# An antibody Fv against a DUF1801 domain-containing protein

The surface this antibody covers lies on a DUF1801 domain-containing protein from a Euryarchaeota archaeon. It takes in the target's final helix, the tail that follows, and a histidine-bearing stretch from the middle of the chain.

Target sequence: MKNDKFVFLWSQIVELVKLECEGLNIIREQPGDLRIETLEGRPFVTIRIQRRHVGVYLLPLYYHQHLITKYIDELRKGKTTLYFTQNTNVDEVEIRNLIQNCRTMIGRY

Starting heavy and light chains: VH: EVKLLESGGGLVQPGGSLKLSCAASGFTFSKSIMNWVRQAPGKGLEWIGEIMPFGGLTNYTPSLKDKFIISRDNAKNTLYLQMIKVRSEDTALYYCVREGNGRPSYMSWGQGTLVTVSA VL: QAVVTQESALTTSPGETVTLTCRSSTGAVTTDHYANWVQEKPDHLFTGLIGGTSNRNPGVPARFSGSLIGDKAALTITGAQTEDEAIYFCALYLDNNWVFGGGTKLTVL

Co-folded model of the target and the binder:
């Protein structure tokens, strides 16, 4: 069953994230599932609609925990995954800064 | 051509504070990871820490994290190092170091500024 | 706390090939550690030579090359010259920190 209640949230997050991913490889783009890799084919960010949330998966965070602010840590489940729900305050500056800094880590993971 | 010019060094008494600056040009400072490195007299190199281009995020050598505050002003192309409650062991040349963005990633060094901690 | 180890001193002659090594207490050095090589000449003049294991900085002579040899990072000077007499530091990115080795004093006789 497709979970349509997260489509707006997913689209909002995708627009923020894609702005900072120019020149990277989009390997999947369909409603509810965005996957971007580095030019070397290493995963960078995946944004998916899940049953109870929108998940943002950032492989650079596994290697670079120092990129995590207090706002990001409150969204985090495990090392690399951010959980967004309908009740999440989406802080655009925090998200853009995170993606930009993760991008500077390309070549370091 | 990358240029890094440190300033603000000098004589400071133990327990004092000092703020170093690094003026940067010849590259996109606002998109570069910046670092401070020091060399005490007769010693090797010690990495102090780095600051990310965005959001003011810093990362320090663990033993040094309470002694220094790294900051940057991207509008002025300037990197800063705030030294807190200095001790004689903090006497060193302090270097501003730029990491290149993307590939290849290589370091560019300033000439250093001398901090002398003496009573 | 990670330790990066280099030879304390090496001696070579003009025209000879010399290799300096850089090892980590945490295990094998890989490309994920982004080995950097820096030359220190008299009056504390530091010049970056190599970054990202093998990438020469702009203006660095081609006789300098970086590589991985076994479990170590290596700096090779092919056809050493008298002006190459210097102290050479390596730095490895280990657990989100740059860690410098103790430096190798290279004498060219």
């Amino acid at each position: 069953m497709k979970n349509d209640k997260f489509v707006f949230l997913w689209s909002q997050i995708v627009e923020l994230v894609k702005l900072e991913c120019e020149g990277l490889n989009i390997i999947r783009e369909q409603p509810g599932d965005l996957r971007i890799e580095t030019l070397e084919g290493r995963p960078f960010v995946t944004i998916r609609i899940q049953r109870r949330h929108v998940g943002v998966y950032l492989l650079p965070l596994y290697y670079h925990q120092h990129l995590i602010t207090k706002y990001i840590d409150e969204l985090r489940k495990g090392k690399t995954t951010l959980y967004f729900t309908q009740n999440t305050n989406v802080d655009e500056v925090e998200i853009r800064n995170l993606i930009q800094n993760c991008r500077t880590m390309i070549g370091r993971y | 051509e990358v240029k890094l010019l440190e300033s603000g060094g000098g004589l400071v008494q133990p327990g004092g504070s000092l703020k170093l600056s690094c003026a940067a040009s010849g590259f996109t400072f606002s998109k570069s990871i910046m670092n401070w490195v020091r060399q005490a007299p007769g010693k090797g190199l010690e990495w102090i820490g780095e600051i990310m281009p965005f959001g003011g995020l810093t990362n320090y050598t663990p033993s040094l994290k309470d002694k220094f505050i790294i900051s940057r002003d991207n509008a002025k192309n300037t990197l800063y190092l705030q030294m807190i409650k200095v001790r004689s062991e903090d006497t060193a040349l302090y270097y501003c170091v730029r990491e290149g963005n993307g590939r290849p990633s290589y370091m560019s060094w300033g000439q250093g500024t001398l901090v002398t901690v003496s009573a | 706390q990670a330790v990066v180890t280099q030879e304390s001193a090496l001696t070579t002659s003009p025209g000879e090939t010399v290799t300096l090594t850089c090892r980590s207490s945490t295990g094998a050095v890989t490309t994920d550690h982004y080995a950097n090589w820096v030359q220190e000449k008299p009056d504390h003049l530091f010049t970056g030579l190599i970054g990202g294991t093998s990438n020469r900085n702009p203006g660095v002579p081609a006789r300098f090359s970086g590589s991985l040899i076994g479990d170590k990072a290596a700096l090779t000077i092919t056809g050493a010259q008298t002006e190459d007499e210097a102290i050479y530091f390596c730095a490895l990115y280990l657990d989100n920190n740059w860690v410098f080795g103790g430096g190798t004093k290279l004498t060219v006789l």

Every structure and binding change here comes from a computational model, and none has been observed experimentally. Numbering is sequential along each chain, and residues marked heavy or light belong to the antibody. Each design is built on the running best and compared with it.

## The heavy chain along the target's helix

Heavy Lys31 in CDR-H1 grazes target Thr104, and heavy Gly55 in CDR-H2 grazes target Asn97. What do heavy K31R and G55S do together?

Prediction: Binding is expected to be far weaker, and the model finds no convincing bound arrangement. Neither substitution can be singled out, though losing glycine may restrict the shape of CDR-H2.

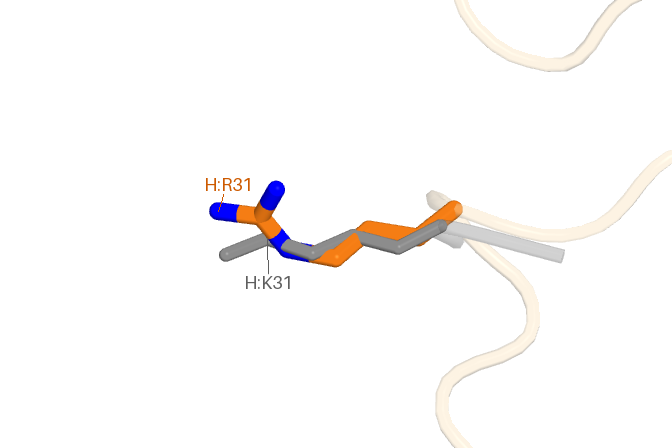
Heavy K31R, with no target residue near enough to draw; close-ups show old side chains in gray, new ones in orange and target residues in blue. Only one of the repeated predictions is pictured each time, with dashes for its possible hydrogen bonds; a bond that most other predictions lack is treated as absent in the text.

Heavy Ile33 in CDR-H1 rests against target Thr104. How does heavy I33P fare?

Prediction: This is a better predicted binder and becomes the running best. Proline touches the same threonine, so contacts do not explain the gain. Its ring may steady the loop while preserving a nonpolar surface.

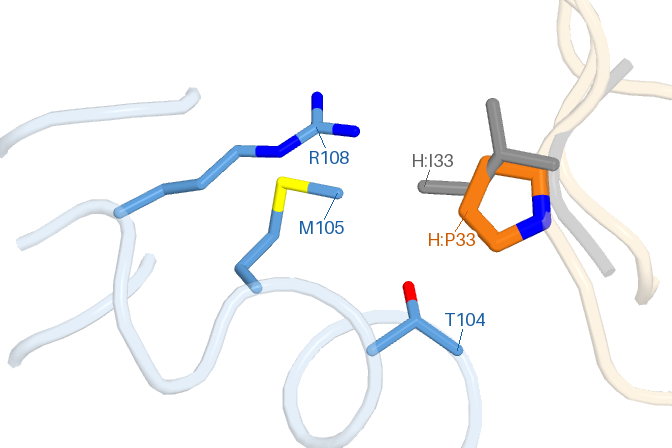
Heavy I33P with target Thr104, Met105 and Arg108.

Heavy Ser32 has no lasting target contact. Heavy Phe54 lies against target Asn97, Gln100 and Asn101, and its backbone hydrogen-bonds to the last of these. What follows from heavy S32Y and F54Q?

Prediction: Predicted binding is greatly improved, and both substitutions join I33P in the running best. Heavy Gln54 keeps the backbone bond and the packing with target Asn97 and Gln100, adding a hydrogen bond to Gln100. Heavy Tyr32 makes no steady contact. Elsewhere, the heavy Gly100 backbone bonds to target Arg108, and light Asp32 meets target Arg108 and Tyr109. An amide plausibly suits this polar helix face, but the credit belongs to the pair.

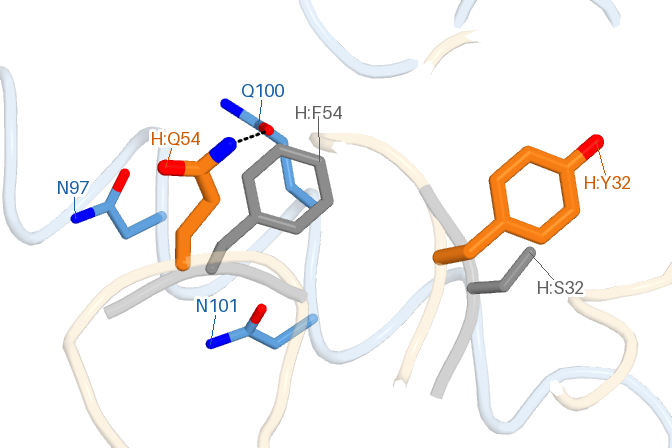
Heavy F54Q and S32Y with target Asn97, Gln100 and Asn101.

## The light-chain loops and CDR-H2

Light Asn96 in CDR-L3 hydrogen-bonds to target His64 and His66 and packs against the latter. What is the effect of light N96L?

Prediction: The substitution is predicted to destabilize the complex. Leucine touches both histidines but cannot bond to them, suggesting that this site needs polarity as well as shape.

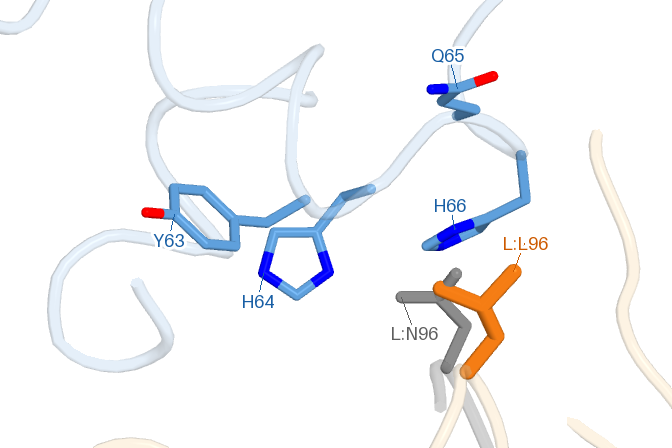
Light N96L with target Tyr63, His64, Gln65 and His66.

Heavy Pro53 sits against target Thr104, while light Tyr34 in CDR-L1 covers target Gly107 and Arg108. How do heavy P53R and light Y34H compare with the running best?

Prediction: This design is a much poorer predicted binder, with no reliable placement on the target. A long, charged arginine may fit badly in proline's place, but the histidine could also contribute.

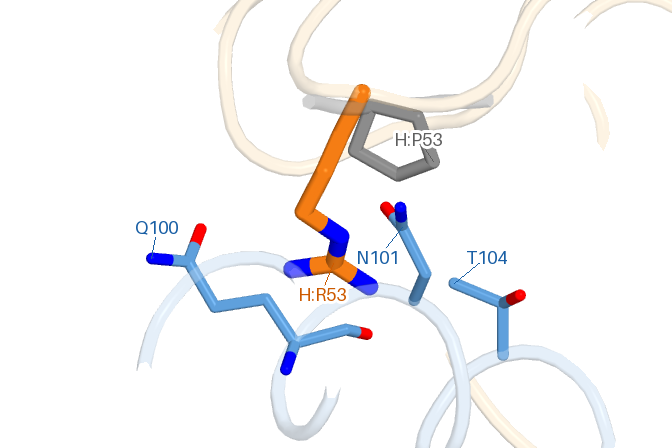
Heavy P53R, overlaid on the earlier design's pose, with target Gln100, Asn101 and Thr104.

Next to heavy Pro53 and its contact with target Thr104, heavy Gln54 engages target Asn97, Gln100 and Asn101. What happens with heavy P53Y and Q54T?

Prediction: Predicted binding is sharply reduced, and the model cannot settle on a complex. Tyrosine may crowd the helix and threonine may be too short to reach target Gln100, though their effects cannot be separated.

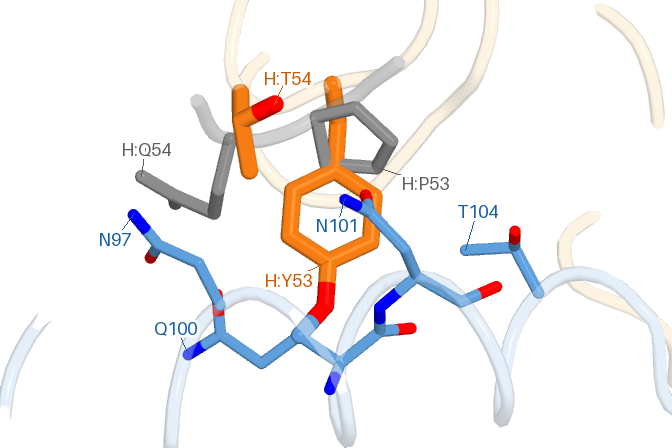
Heavy P53Y and Q54T with target Asn97, Gln100, Asn101 and Thr104.

What does heavy P53S do alone, replacing the ring that touches target Thr104?

Prediction: The design is predicted to bind far more weakly, again without a dependable pose. Serine is small, so crowding is unlikely. The loss of nonpolar contact is a more plausible cause.

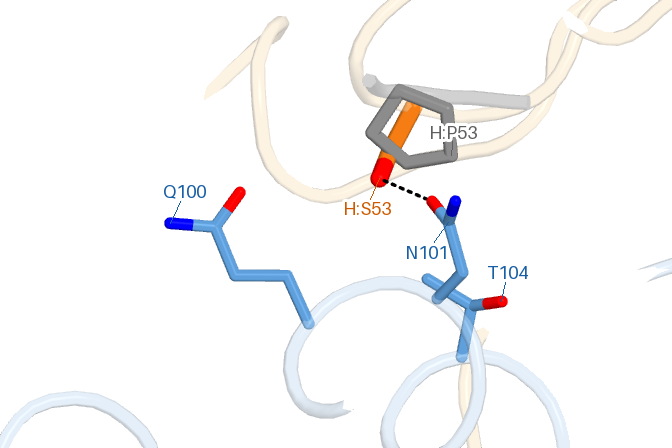
Heavy P53S with target Gln100, Asn101 and Thr104.

Heavy Gln54 packs with target Asn97 and Gln100 and hydrogen-bonds to the latter. How does heavy Q54I perform?

Prediction: Predicted binding is weaker. Isoleucine retains the packing and the backbone bond to target Asn101, but the bond to Gln100 disappears, and heavy Asn101 leaves target Thr104. The glutamine's amide therefore seems to contribute.

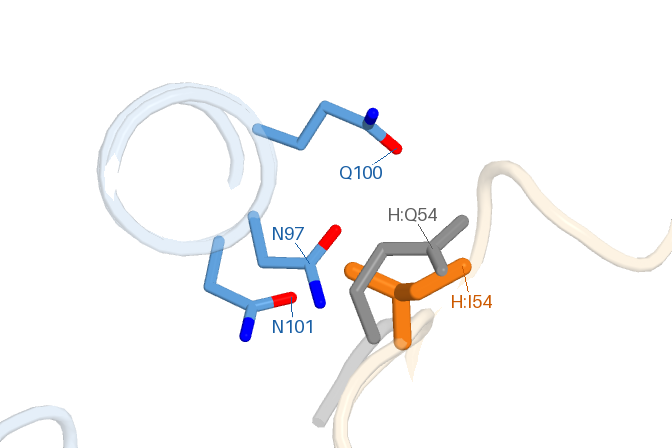
Heavy Q54I with target Asn97, Gln100 and Asn101.

## Around the target's tail and helix

Light Tyr34 lies over target Gly107 and Arg108. What comes of light Y34Q?

Prediction: Predicted binding is essentially unchanged, and the running best stands. Glutamine keeps both contacts and bonds to the Gly107 backbone. Losses elsewhere may offset this: light Tyr93 releases target His64 and His66, and heavy Asn101 releases target Thr104.

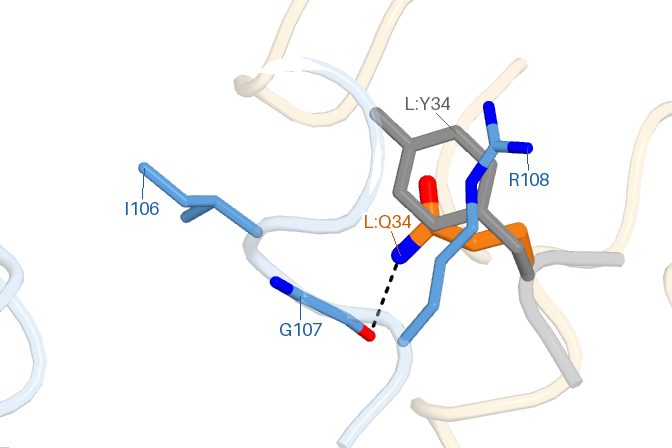
Light Y34Q with target Ile106, Gly107 and Arg108.

Heavy Gly55 only brushes target Asn97. What does heavy G55T change?

Prediction: It is predicted to destabilize the complex severely. Threonine reaches target Thr69 and Asn97 and bonds to target Asn101, while heavy Asn101 loses target Thr104. These contacts hardly explain so large a drop. The loop may need a backbone shape that glycine adopts most easily.

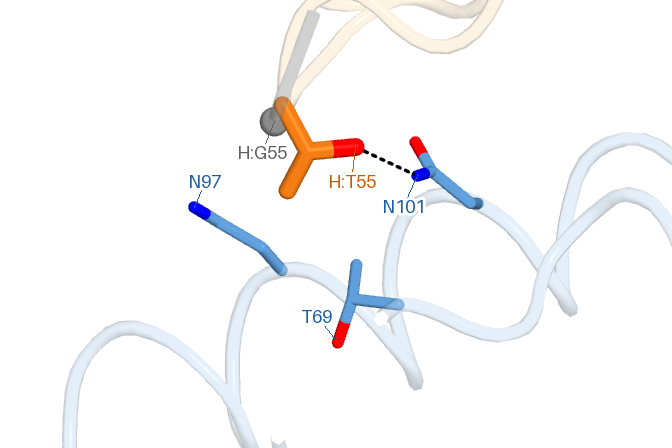
Heavy G55T with target Thr69, Asn97 and Asn101.

Heavy Gly100 in CDR-H3 hydrogen-bonds through its backbone to target Arg108. What is expected of heavy G100D?

Prediction: Modelled binding is much weaker. Aspartate forms no steady target contact, despite a charge opposite to arginine's. Light Tyr34 and Tyr93 gain bonds to the tail, but light Asp32 loses its contacts there and light Tyr93 loses its bond to target His66. The added side chain probably disturbs the fit around Arg108.

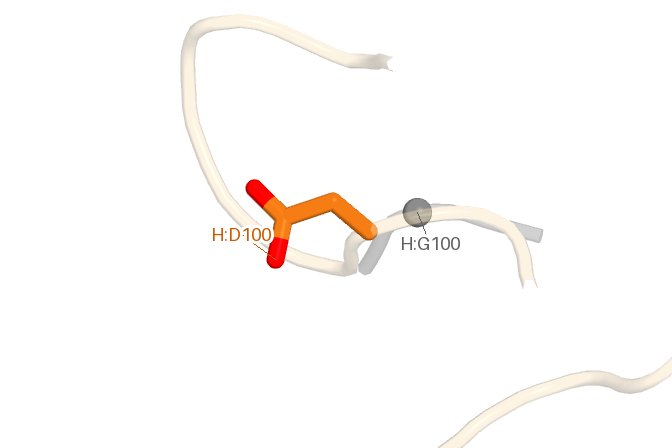
Heavy G100D, with no target residue near enough to draw.

Heavy Glu50 in CDR-H2, initially salt-bridged to target Arg108, only skims target His66 in the running best. Light Asp32 in CDR-L1 touches target Arg108 and Tyr109. Where do heavy E50S and light D32E lead?

Prediction: The pair leaves predicted binding about level and is not kept. Heavy Ser50 has no steady contact, light Glu32 retains both tail contacts, and light Tyr93 loses target His64 and His66. Heavy Glu50 appears dispensable in this setting.

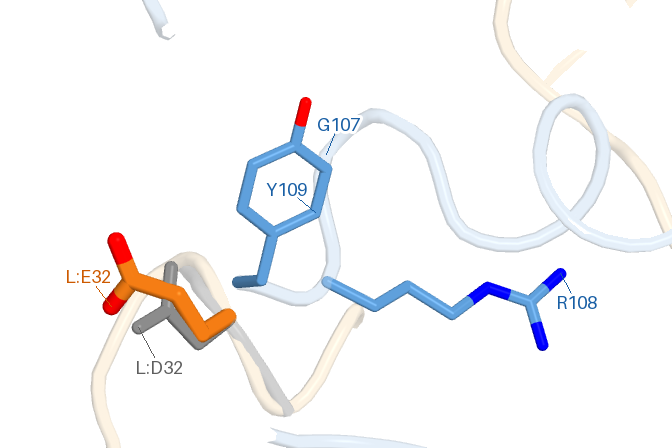
Light D32E with target Gly107, Arg108 and Tyr109.

## CDR-H2 and CDR-L1 at the target surface

Heavy Gly55 makes glancing contact with target Asn97, as does light Thr31 with target Gly107. What results from heavy G55Y and light T31A?

Prediction: The result is a poorer predicted binder. Tyrosine packs with target Thr69, Glu94 and Asn97, bonding to Asn97 and the Val93 and Glu94 backbone. Alanine still grazes Gly107. Heavy Asn59 gains a bond to target His66 as light Tyr93 loses one, and heavy Leu57 leaves target Thr69. Losing glycine may again outweigh new contacts, although the alanine's share is unknown.

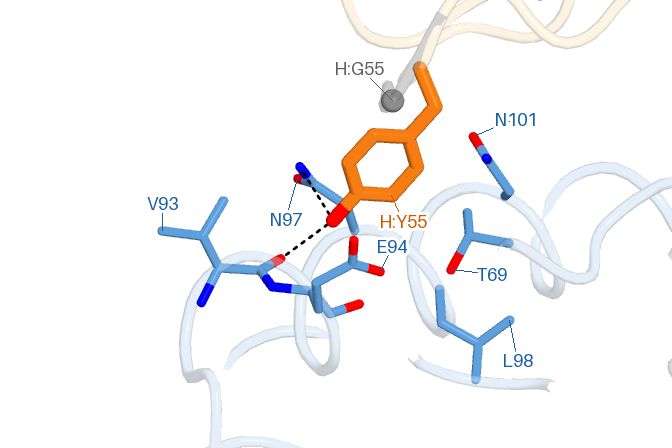
Heavy G55Y with target Thr69, Val93, Glu94, Asn97, Leu98 and Asn101.

How does heavy P53L fare in the position where proline meets target Thr104?

Prediction: Predicted binding stays about the same, so proline remains. Leucine touches target Thr104 and Gln100, and its backbone bonds to target Asn101. Heavy Gln54 trades its backbone bond to that asparagine for a side-chain bond and stops packing with Gln100, while heavy Asn101 loses target Thr104. Compared with serine, this suggests that moderate nonpolar bulk matters more than proline's rigidity.

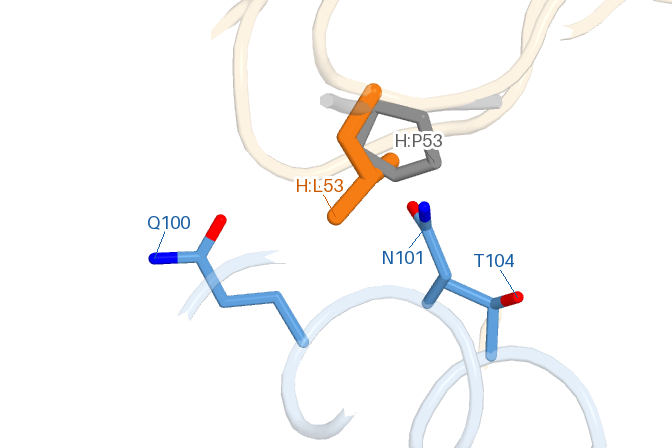
Heavy P53L with target Gln100, Asn101 and Thr104.

Heavy Met52 in CDR-H2 nestles against target Leu67 and Asn101. What does heavy M52I do?

Prediction: The design is predicted to bind much more weakly, and no trustworthy complex emerges. Both residues are hydrophobic, so shape is the likely issue: isoleucine branches near the backbone and lacks methionine's flexible reach.

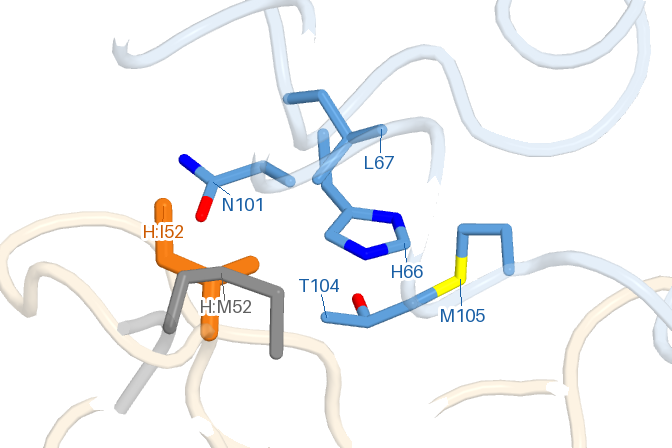
Heavy M52I with target His66, Leu67, Asn101, Thr104 and Met105.

## What the target wants from a binder

The best design overall carries heavy S32Y, I33P and F54Q. It is a far better predicted binder than the starting antibody, and its interface is modelled with confidence.

Final heavy and light chains: VH: EVKLLESGGGLVQPGGSLKLSCAASGFTFSKYPMNWVRQAPGKGLEWIGEIMPQGGLTNYTPSLKDKFIISRDNAKNTLYLQMIKVRSEDTALYYCVREGNGRPSYMSWGQGTLVTVSA VL: QAVVTQESALTTSPGETVTLTCRSSTGAVTTDHYANWVQEKPDHLFTGLIGGTSNRNPGVPARFSGSLIGDKAALTITGAQTEDEAIYFCALYLDNNWVFGGGTKLTVL

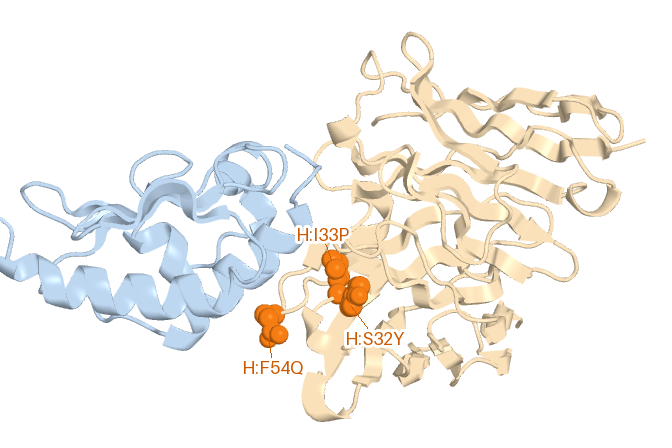
The final complex, with the target pale blue, the binder pale orange and side chains that differ from the start as orange spheres.

Along the helix, the predictions favor nonpolar side chains against target Thr104: proline at heavy 33, and proline or leucine at heavy 53. They favor flexible methionine at heavy 52 against target Leu67 and Asn101, and glutamine at heavy 54 to bond with target Gln100, a substitution that arrived alongside heavy Tyr32.

At the tail, target Arg108 is held by the heavy Gly100 backbone and a salt bridge from heavy Glu99, which was never varied. Light Asp32, Tyr34 and Tyr93 pack around it, with glutamine tolerated at light 34. Target His64 and His66 appear to prefer a hydrogen-bonding partner such as light Asn96.

The predictions argue against replacing the glycines at heavy 55 and 100, placing serine at heavy 53 or isoleucine at heavy 52, and exchanging the amides at heavy 54 and light 96 for aliphatic side chains. Added contacts alone are a poor guide to predicted binding on this surface.